Engineer: The target is shikimate dehydrogenase (NADP(+)) from Pseudomonadota.

Target sequence: MHPLITGNTRIYGLIGDPLRSAKSPMLLNRLFAEAQTDAVCIPMEVGTQGLAEFVKGARAVRNLAGLLVTMPHKQTMLEMVDMLHPTAREVGAINVVRCDPDGRWEGAVFDGLGCVLGMQRKGVSLHGKSVLLVGAGGSGRAIAIAIAAAGARSLIISDLDPQRATDLAQRAGEQGSCTVHAGPADPAGHDIVINATPLGMNPDDPMPIEAERLNPATTVVDIITRAEPTALLLEARARGCKTLDGQPMHVGQALLALRFLGFKEIEHRYSTGL

Starting binder: MKSRYFSDDFKTDVAEIMRELIREVDDDDDDDDDDADDRREAISGFLESLEEAAKKSGDDDFAKELRELKKAFR

Backbone model:
């Protein structure tokens, strides 16, 4: 049953540009309806030049309870909240804002821990492991920080921009005992390989790694979510590797975001159903 | 030095999340399933990594909580 929207309904917004293919509003609204929660998630396409004006207006909306934040606003939103959750502070990005009733906004980012928890739910352990992460942009940044904080033995970060990989490695290395360096996208010698680039969204994309060097003992994770497996995942399977697509990460980050927004009952029910 | 990522109220949230994951695995009906054993190993490894980080940072209360979670895990 779809809940009726009234003046008592709490509003959650998804902000980004573009949003045409975003799945979060449908997923969240289905969860609200199933839990009989009087809330709605509304996609709101906001460009970079409109973000400051949007936030000013949004702070006046008394029944706005939170924001989901996607490209291109994840970094800029850091300057627009009142408090930073440790995840947002350490990663330098926000993908969710909780708008408390007293008017305070707190930003967090759960892409990274969502990936770690998603791997755990699929039996992939980071403890004592060597990880190769390809892609030091958006999601790769969050994943690198979370992996290092979660206690992987070592992490190699590869990116087409070597300076971006080096800068991220330095930041991730500050999180704990994990040894973090920039390096090539060579999977040899790694227990876990993670593609956090957009390479694989299109059939003509090049491989993000030297896939011919994959060892069957390596677990290959591709955070891209598609109806069909990416070329990387198909090649990894053909070589005997355990594979994960993007679904465990996207579920993991959604559950963390729901918990952060105060929906423990929905989060618990969804988690136990997995 | 305390872990800055798993700090403040977030470490309490993480501990509760780990308890939920443990219950999820313990409720699994098929103990012969290799996937269930792999999930147990992944959870135990994460708890070990968190406990090591808590000890290094001098957060003895959190380290003790993580040890108790490890003891409760089956």
């Amino acid at each position: 049953m779809h809940p009726l929207i009234t003046g008592n309904t709490r509003i959650y917004g998804l902000i980004g540009d573009p949003l045409r293919s975003a799945k979060s509003p449908m997923l969240l609204n289905r969860l609200f309806a199933e839990a009989q929660t009087d809330a709605v998630c509304i996609p709101m396409e906001v460009g970079t030049q409109g973000l400051a004006e949007f936030v000013k207006g949004a702070r006046a909306v008394r029944n706005l309870a939170g924001l989901l934040v996607t490209m291109p606003h994840k970094q800029t939103m850091l300057e627009m909240v009142d408090m930073l959750h440790p995840t947002a502070r350490e990663v330098g990005a926000i993908n969710v804002v909780r708008c408390d009733p007293d008017g305070r906004w707190e930003g967090a980012v759960f892409d990274g821990l969502g990936c770690v928890l998603g791997m755990q739910r699929k039996g992939v352990s980071l403890h004592g492991k060597s990880v190769l992460l390809v892609g030091a942009g958006g999601s790769g940044r969050a994943i690198a920080i979370a992996i290092a904080a979660a206690g992987a033995r070592s992490l190699i970060i590869s990116d087409l921009d070597p300076q971006r990989a080096t800068d991220l490695a330095q930041r991730a290395g500050e999180q704990g005992s994990c040894t973090v360096h920039a390096g090539p996208a060579d999977p040899a010698g790694h227990d876990i390989v993670i593609n956090a680039t957009p390479l694989g969204m299109n059939p003509d994309d090049p491989m993000p790694i030297e896939a011919e060097r994959l060892n069957p003992a390596t677990t290959v994770v591709d955070i891209i979510t598609r109806a069909e497996p990416t070329a990387l995942l198909l090649e990894a399977r053909a070589r005997g590797c355990k594979t994960l697509d993007g679904q465990p990460m996207h579920v993991g980050q959604a559950l963390l975001a729901l918990r952060f927004l105060g929906f423990k009952e929905i989060e618990h029910r969804y988690s136990t159903g997995l | 030095m305390k872990s800055r990522y798993f700090s403040d109220d977030f470490k309490t949230d993480v501990a509760e999340i780990m308890r939920e994951l443990i219950r999820e695995v313990d409720d699994d009906d098929d103990d012969d399933d290799d996937d269930a054993d792999d999930r147990r190993e992944a959870i135990s490894g994460f708890l070990e990594s968190l406990e090591e980080a808590a000890k290094k940072s001098g957060d003895d209360d959190f380290a003790k909580e993580l040890r108790e979670l490890k003891k409760a895990f089956r």

Analyst: All structures and binding effects here are computed predictions, not measurements.

Engineer: What does mutating the binder's Tyr5 to Phe do?

Analyst: Predicted affinity falls sharply. In the parent, this loop tyrosine lies against the target's Thr87, Glu90, Ile145, Ala146 and Ala149. Phe lacks only the hydroxyl, yet the variant has no reliable placement. The contacts don't explain such a large loss.

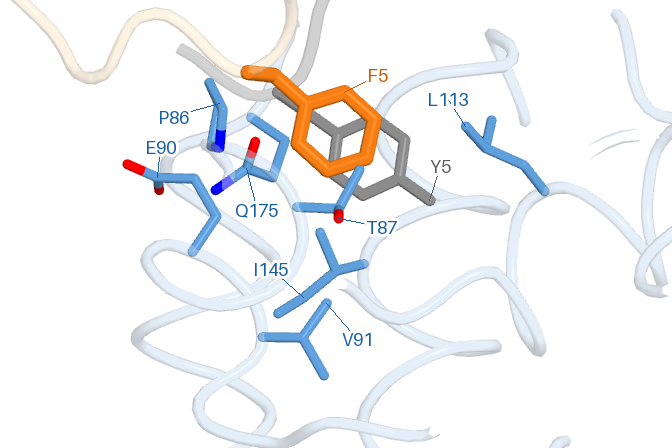
Tyr5 to Phe, with the old side chain gray, the new one orange, and target residues including Thr87, Glu90 and Ile145 blue. Here and below, any dashes link polar atoms that lie close in one sampled model; the text counts only contacts that most of the models share.

Engineer: What about Arg4 to His, Ile17 to Ala and Ala42 to Val together?

Analyst: That variant comes out far behind in the prediction, with its position uncertain. In the parent, Arg4 forms a salt bridge with target Glu90, Ile17 in helix 1 meets target Leu117 and Arg259, and Ala42 in helix 2 touches target Gln120, Gly123 and Ser125. Lost charge, lost hydrophobic surface or crowding could each contribute.

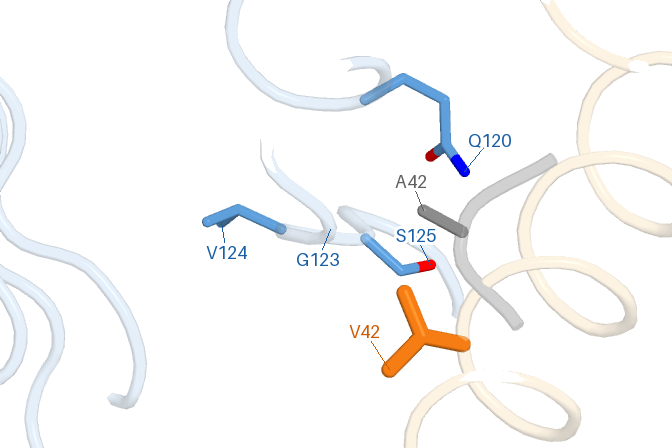
Ala42 to Val, with target Gln120, Gly123, Val124 and Ser125.

Engineer: And Glu16 to Pro, in helix 1?

Analyst: It is predicted to weaken binding greatly, leaving no trustworthy docking. Glu16 pairs with the target's Arg259 and Lys264. Proline has no charge to offer them and probably disrupts the helix too.

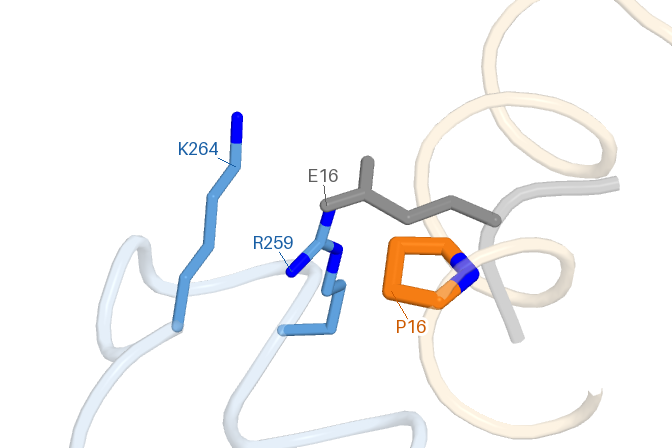
Glu16 to Pro, with target Arg259 and Lys264.

Engineer: How does Arg4 to Leu fare?

Analyst: It is expected to reduce affinity severely, and the binder's placement becomes unclear. Leucine cannot replace this loop residue's salt bridge to target Glu90, which suggests the positive charge matters.

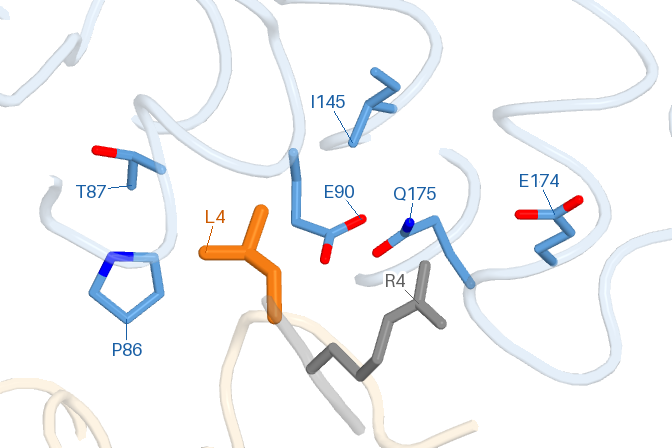
Arg4 to Leu, with target residues including Glu90, Glu174 and Gln175.

Engineer: Suppose we combine Lys2 to Pro, Phe10 to Leu and Glu16 to Asp.

Analyst: Predicted affinity rises, and this becomes the parent. Position 2 has no lasting target contact either way. In helix 1, Phe10 touches the target's His85, Thr87, Phe110 and Leu113, while Leu retains only Leu113. Asp16 keeps the salt bridge to target Arg259 but loses Lys264.

Nearby, binder Ser7 reaches target Pro86 and binder Asp9 hydrogen-bonds to target His85, though binder Asp8 loses its bridge to target Arg89. This region may settle better, but no single mutation can take the credit.

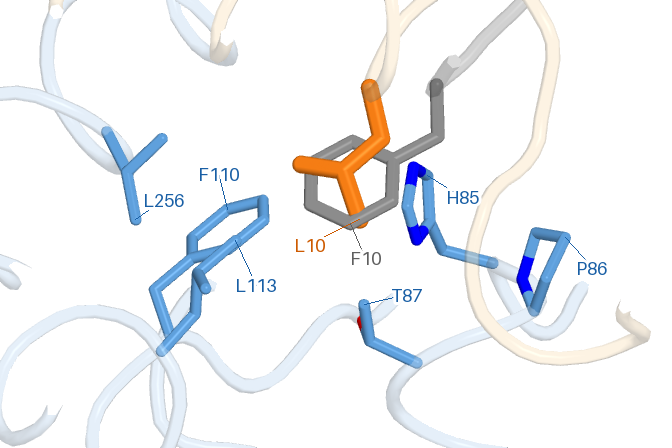
Phe10 to Leu, with target residues including His85, Thr87, Phe110 and Leu113.

Engineer: What happens with Glu24 to Gly?

Analyst: The prediction puts it far behind. The salt bridge from helix 1 to target Arg121 disappears, and glycine may also loosen the helix. Elsewhere, binder Arg39 and Lys56 lose contact with target Gly123 and Ser177, respectively.

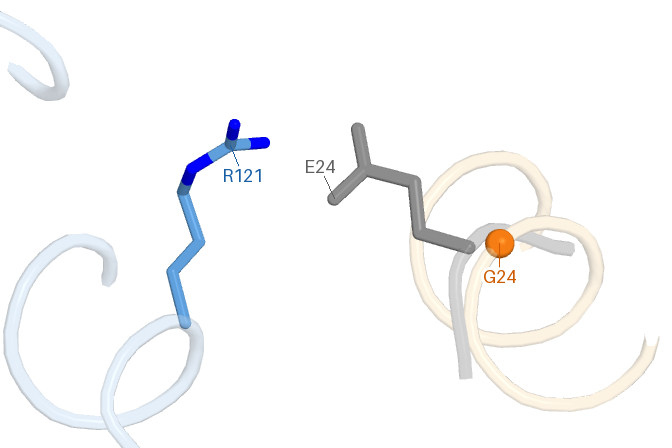
Glu24 to Gly, with target Arg121.

Engineer: How about Tyr5 to Phe, now with Leu21 to Phe and Ser49 to Gly?

Analyst: Together they are expected to enhance affinity, and all carry forward. Leu21 in helix 1 meets only target Arg121, whereas the larger ring also reaches Leu117 and Leu255, plausibly covering a hydrophobic patch. Phe5 stays against target Thr87, Leu113 and Ile145, trading Ala146 and Ala149 for Glu90. Gly49 in helix 2 gives up a hydrogen bond to target His127.

Since Tyr5 to Phe alone is predicted to be very harmful in the starting binder, its effect seems to depend on the surrounding sequence.

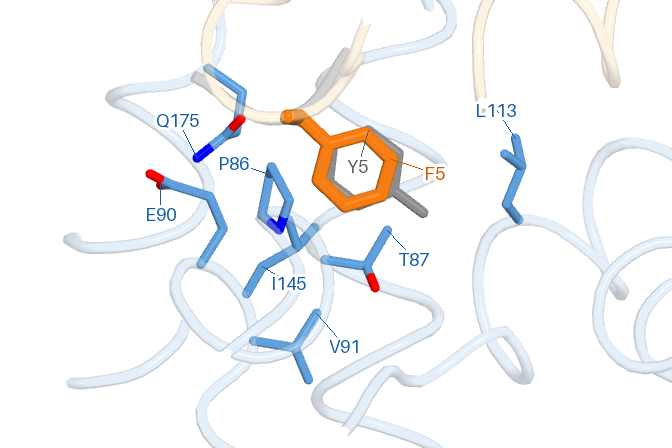
Tyr5 to Phe, with target residues including Thr87, Glu90, Leu113 and Ile145.

Engineer: What of Met18 to Lys, Asp38 to His and Gly45 to Asn?

Analyst: This set is predicted to be very harmful, with no dependable binding arrangement. In the parent, Met18 only grazes target Leu117. Along helix 2, Asp38 rests against target Gly123 and Gly45 brushes target His127. A charge near leucine or added bulk could be responsible, but these modest contacts don't settle it.

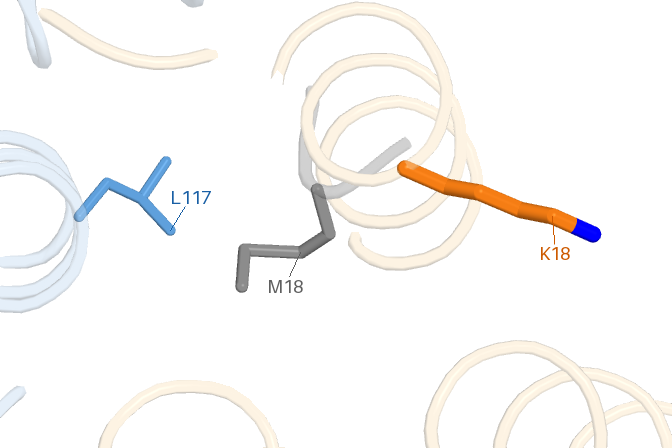
Met18 to Lys, with the variant laid onto the parent's pose and target Leu117 shown.

Engineer: And Phe5 to Thr, Phe21 to Tyr and Gly45 to Thr?

Analyst: Predicted affinity drops steeply, and the variant cannot be placed reliably. Threonine removes the ring beside target Leu113 and Ile145, Tyr21 could bring a hydroxyl near target Leu117 and Leu255, and Thr45 might crowd target His127. Their effects can't be separated.

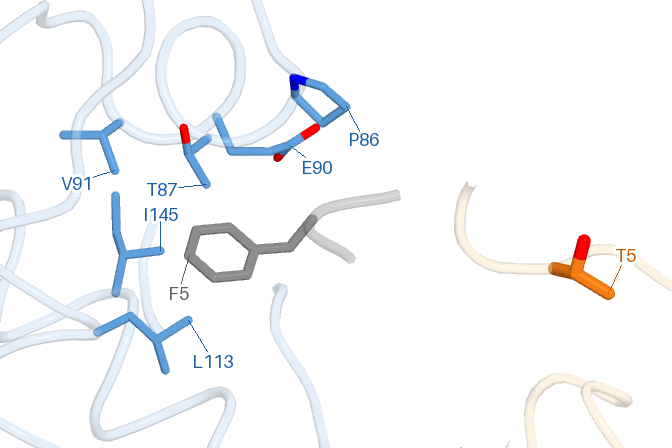
Phe5 to Thr, with the variant laid onto the parent's pose and target residues including Thr87, Leu113 and Ile145.

Engineer: What does Phe21 to Ile do alone?

Analyst: It is predicted to weaken binding substantially. Like the original leucine, isoleucine touches target Arg121 but misses Leu117 and Leu255. Binder Ala42 also loses target Gln120. Being hydrophobic seems insufficient here without the ring's reach.

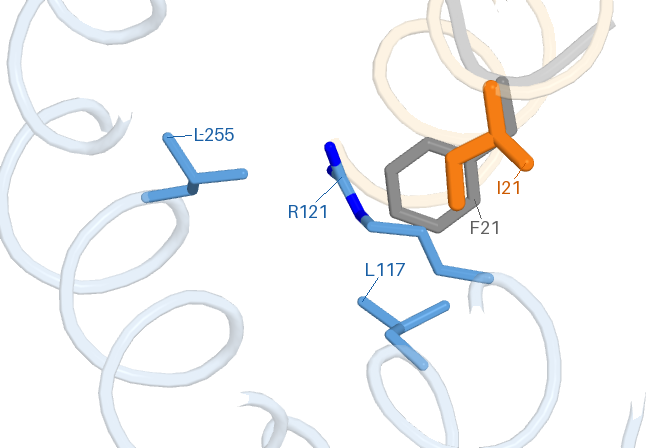
Phe21 to Ile, with target Leu117, Arg121 and Leu255.

Engineer: Take Met1 to Asp, Asp9 to Glu and Phe46 to Tyr.

Analyst: The variant comes out ahead in the prediction and becomes the parent. Met1 hardly meets target Gln175, while Asp1 forms a backbone-to-backbone hydrogen bond with it. In helix 1, Asp9 has no stable partner in the parent, but the longer Glu forms a salt bridge with target Arg98. Tyr46 in helix 2 keeps phenylalanine's contacts with target Val116, Leu117, Gln120 and Ala150. The new polar contacts may explain the gain, though neither is tested alone.

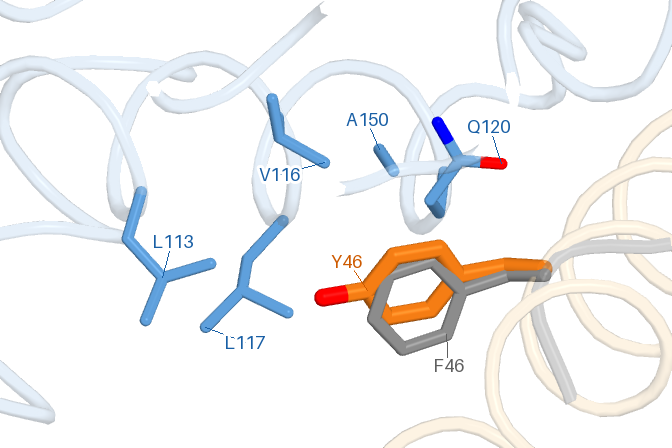
Phe46 to Tyr, with target residues including Val116, Leu117, Gln120 and Ala150.

Engineer: What about Phe5 to Ala, Asp13 to Glu and Tyr46 to Pro?

Analyst: They are expected to reduce affinity greatly, and no convincing complex emerges. Both aromatic rings vanish from their hydrophobic sites, and proline probably distorts helix 2. Glu13 keeps the charge with which Asp13 pairs with target Arg259, so it looks milder, but its own effect is unknown.

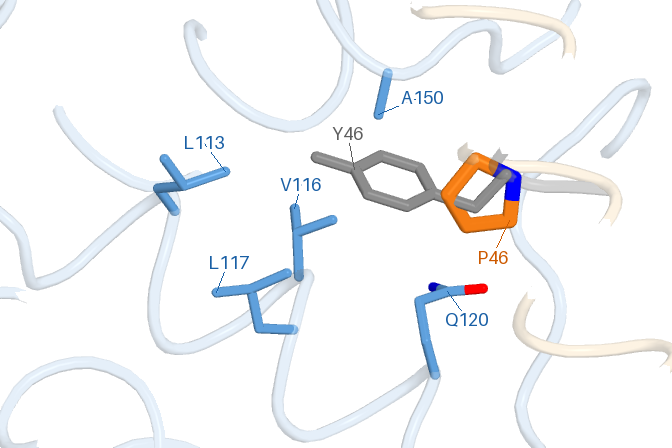
Tyr46 to Pro, with the variant laid onto the parent's pose and target residues including Val116, Leu117 and Gln120.

Engineer: How does Ser7 to Asp compare?

Analyst: It is predicted to strengthen binding, so it is kept. Like serine, this loop aspartate hydrogen-bonds to target His85 and lies against His85 and Pro86. Binder Asp13 gains a salt bridge to target Lys264. The carboxylate may suit the histidine better, though the local contacts show no difference.

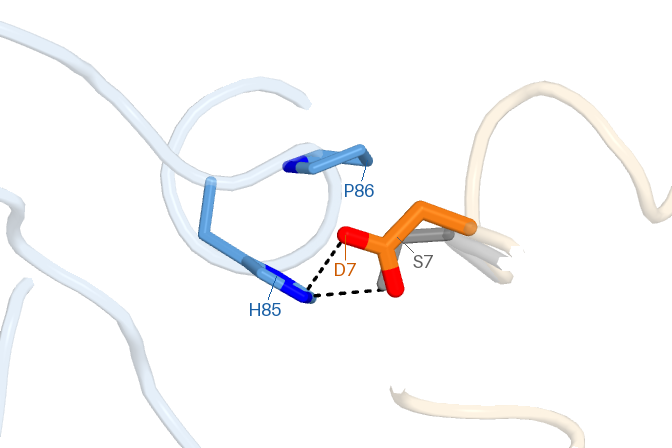
Ser7 to Asp, with target His85 and Pro86.

Engineer: And Arg4 to Ser, Ala36 to Val and Ile43 to Leu?

Analyst: Predicted affinity falls, so the parent stays. Ser4 loses the bridge to target Glu90 and only skims Pro86. In helix 2, position 36 stays clear of the target, and Leu43 preserves the contact with target Gln120. Binder Asp13 also loses target Lys264, and binder Tyr46 loses target Leu117. Removing Arg4 is the likeliest cause, consistent with the leucine variant.

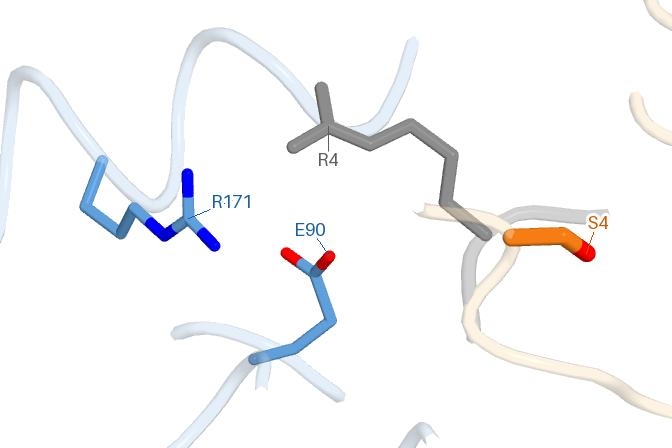
Arg4 to Ser, with target Glu90 and Arg171.

Engineer: Which design is best overall?

Analyst: The variant that adds Ser7 to Asp, which comes out far ahead of the start in the prediction, with a confidently modelled interface.

Its sequence: DPSRFFDDELKTDVADIMREFIREVDDDDDDDDDDADDRREAISGYLEGLEEAAKKSGDDDFAKELRELKKAFR

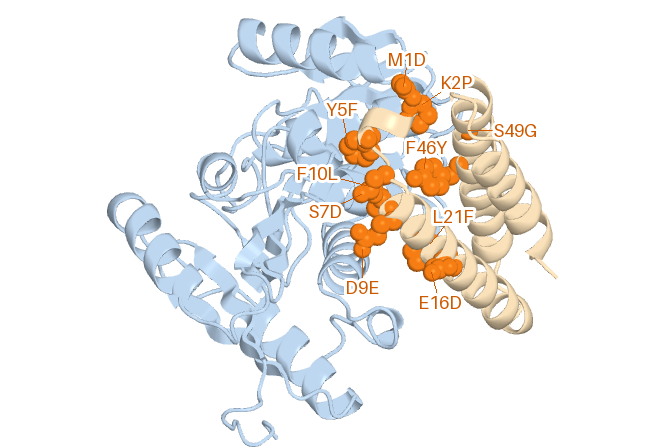
The whole final complex, with the target pale blue, the binder pale orange, and side chains that differ from the start as orange spheres.

Engineer: What does this target want from a binder?

Analyst: The predictions favor a hydrophobic center, with aromatic rings at binder position 5 by target Leu113 and Ile145, at 21 by target Leu117 and Leu255, and at 46 by target Val116 and Ala150. Ile17 and Leu10 add nonpolar contacts.

Around that center they favor complementary charges: Arg4 facing target Glu90, Asp7 by target His85, and acidic residues at 9, 13, 16 and 24 facing the target's Arg98, Lys264, Arg259 and Arg121.

They disfavor removing the charge at 4 or 24, shrinking the ring at 21, and putting proline in the contacting helices. Smaller residues at 5 and bulkier ones at 42 or 45 also look risky, though that evidence comes only from combined mutations.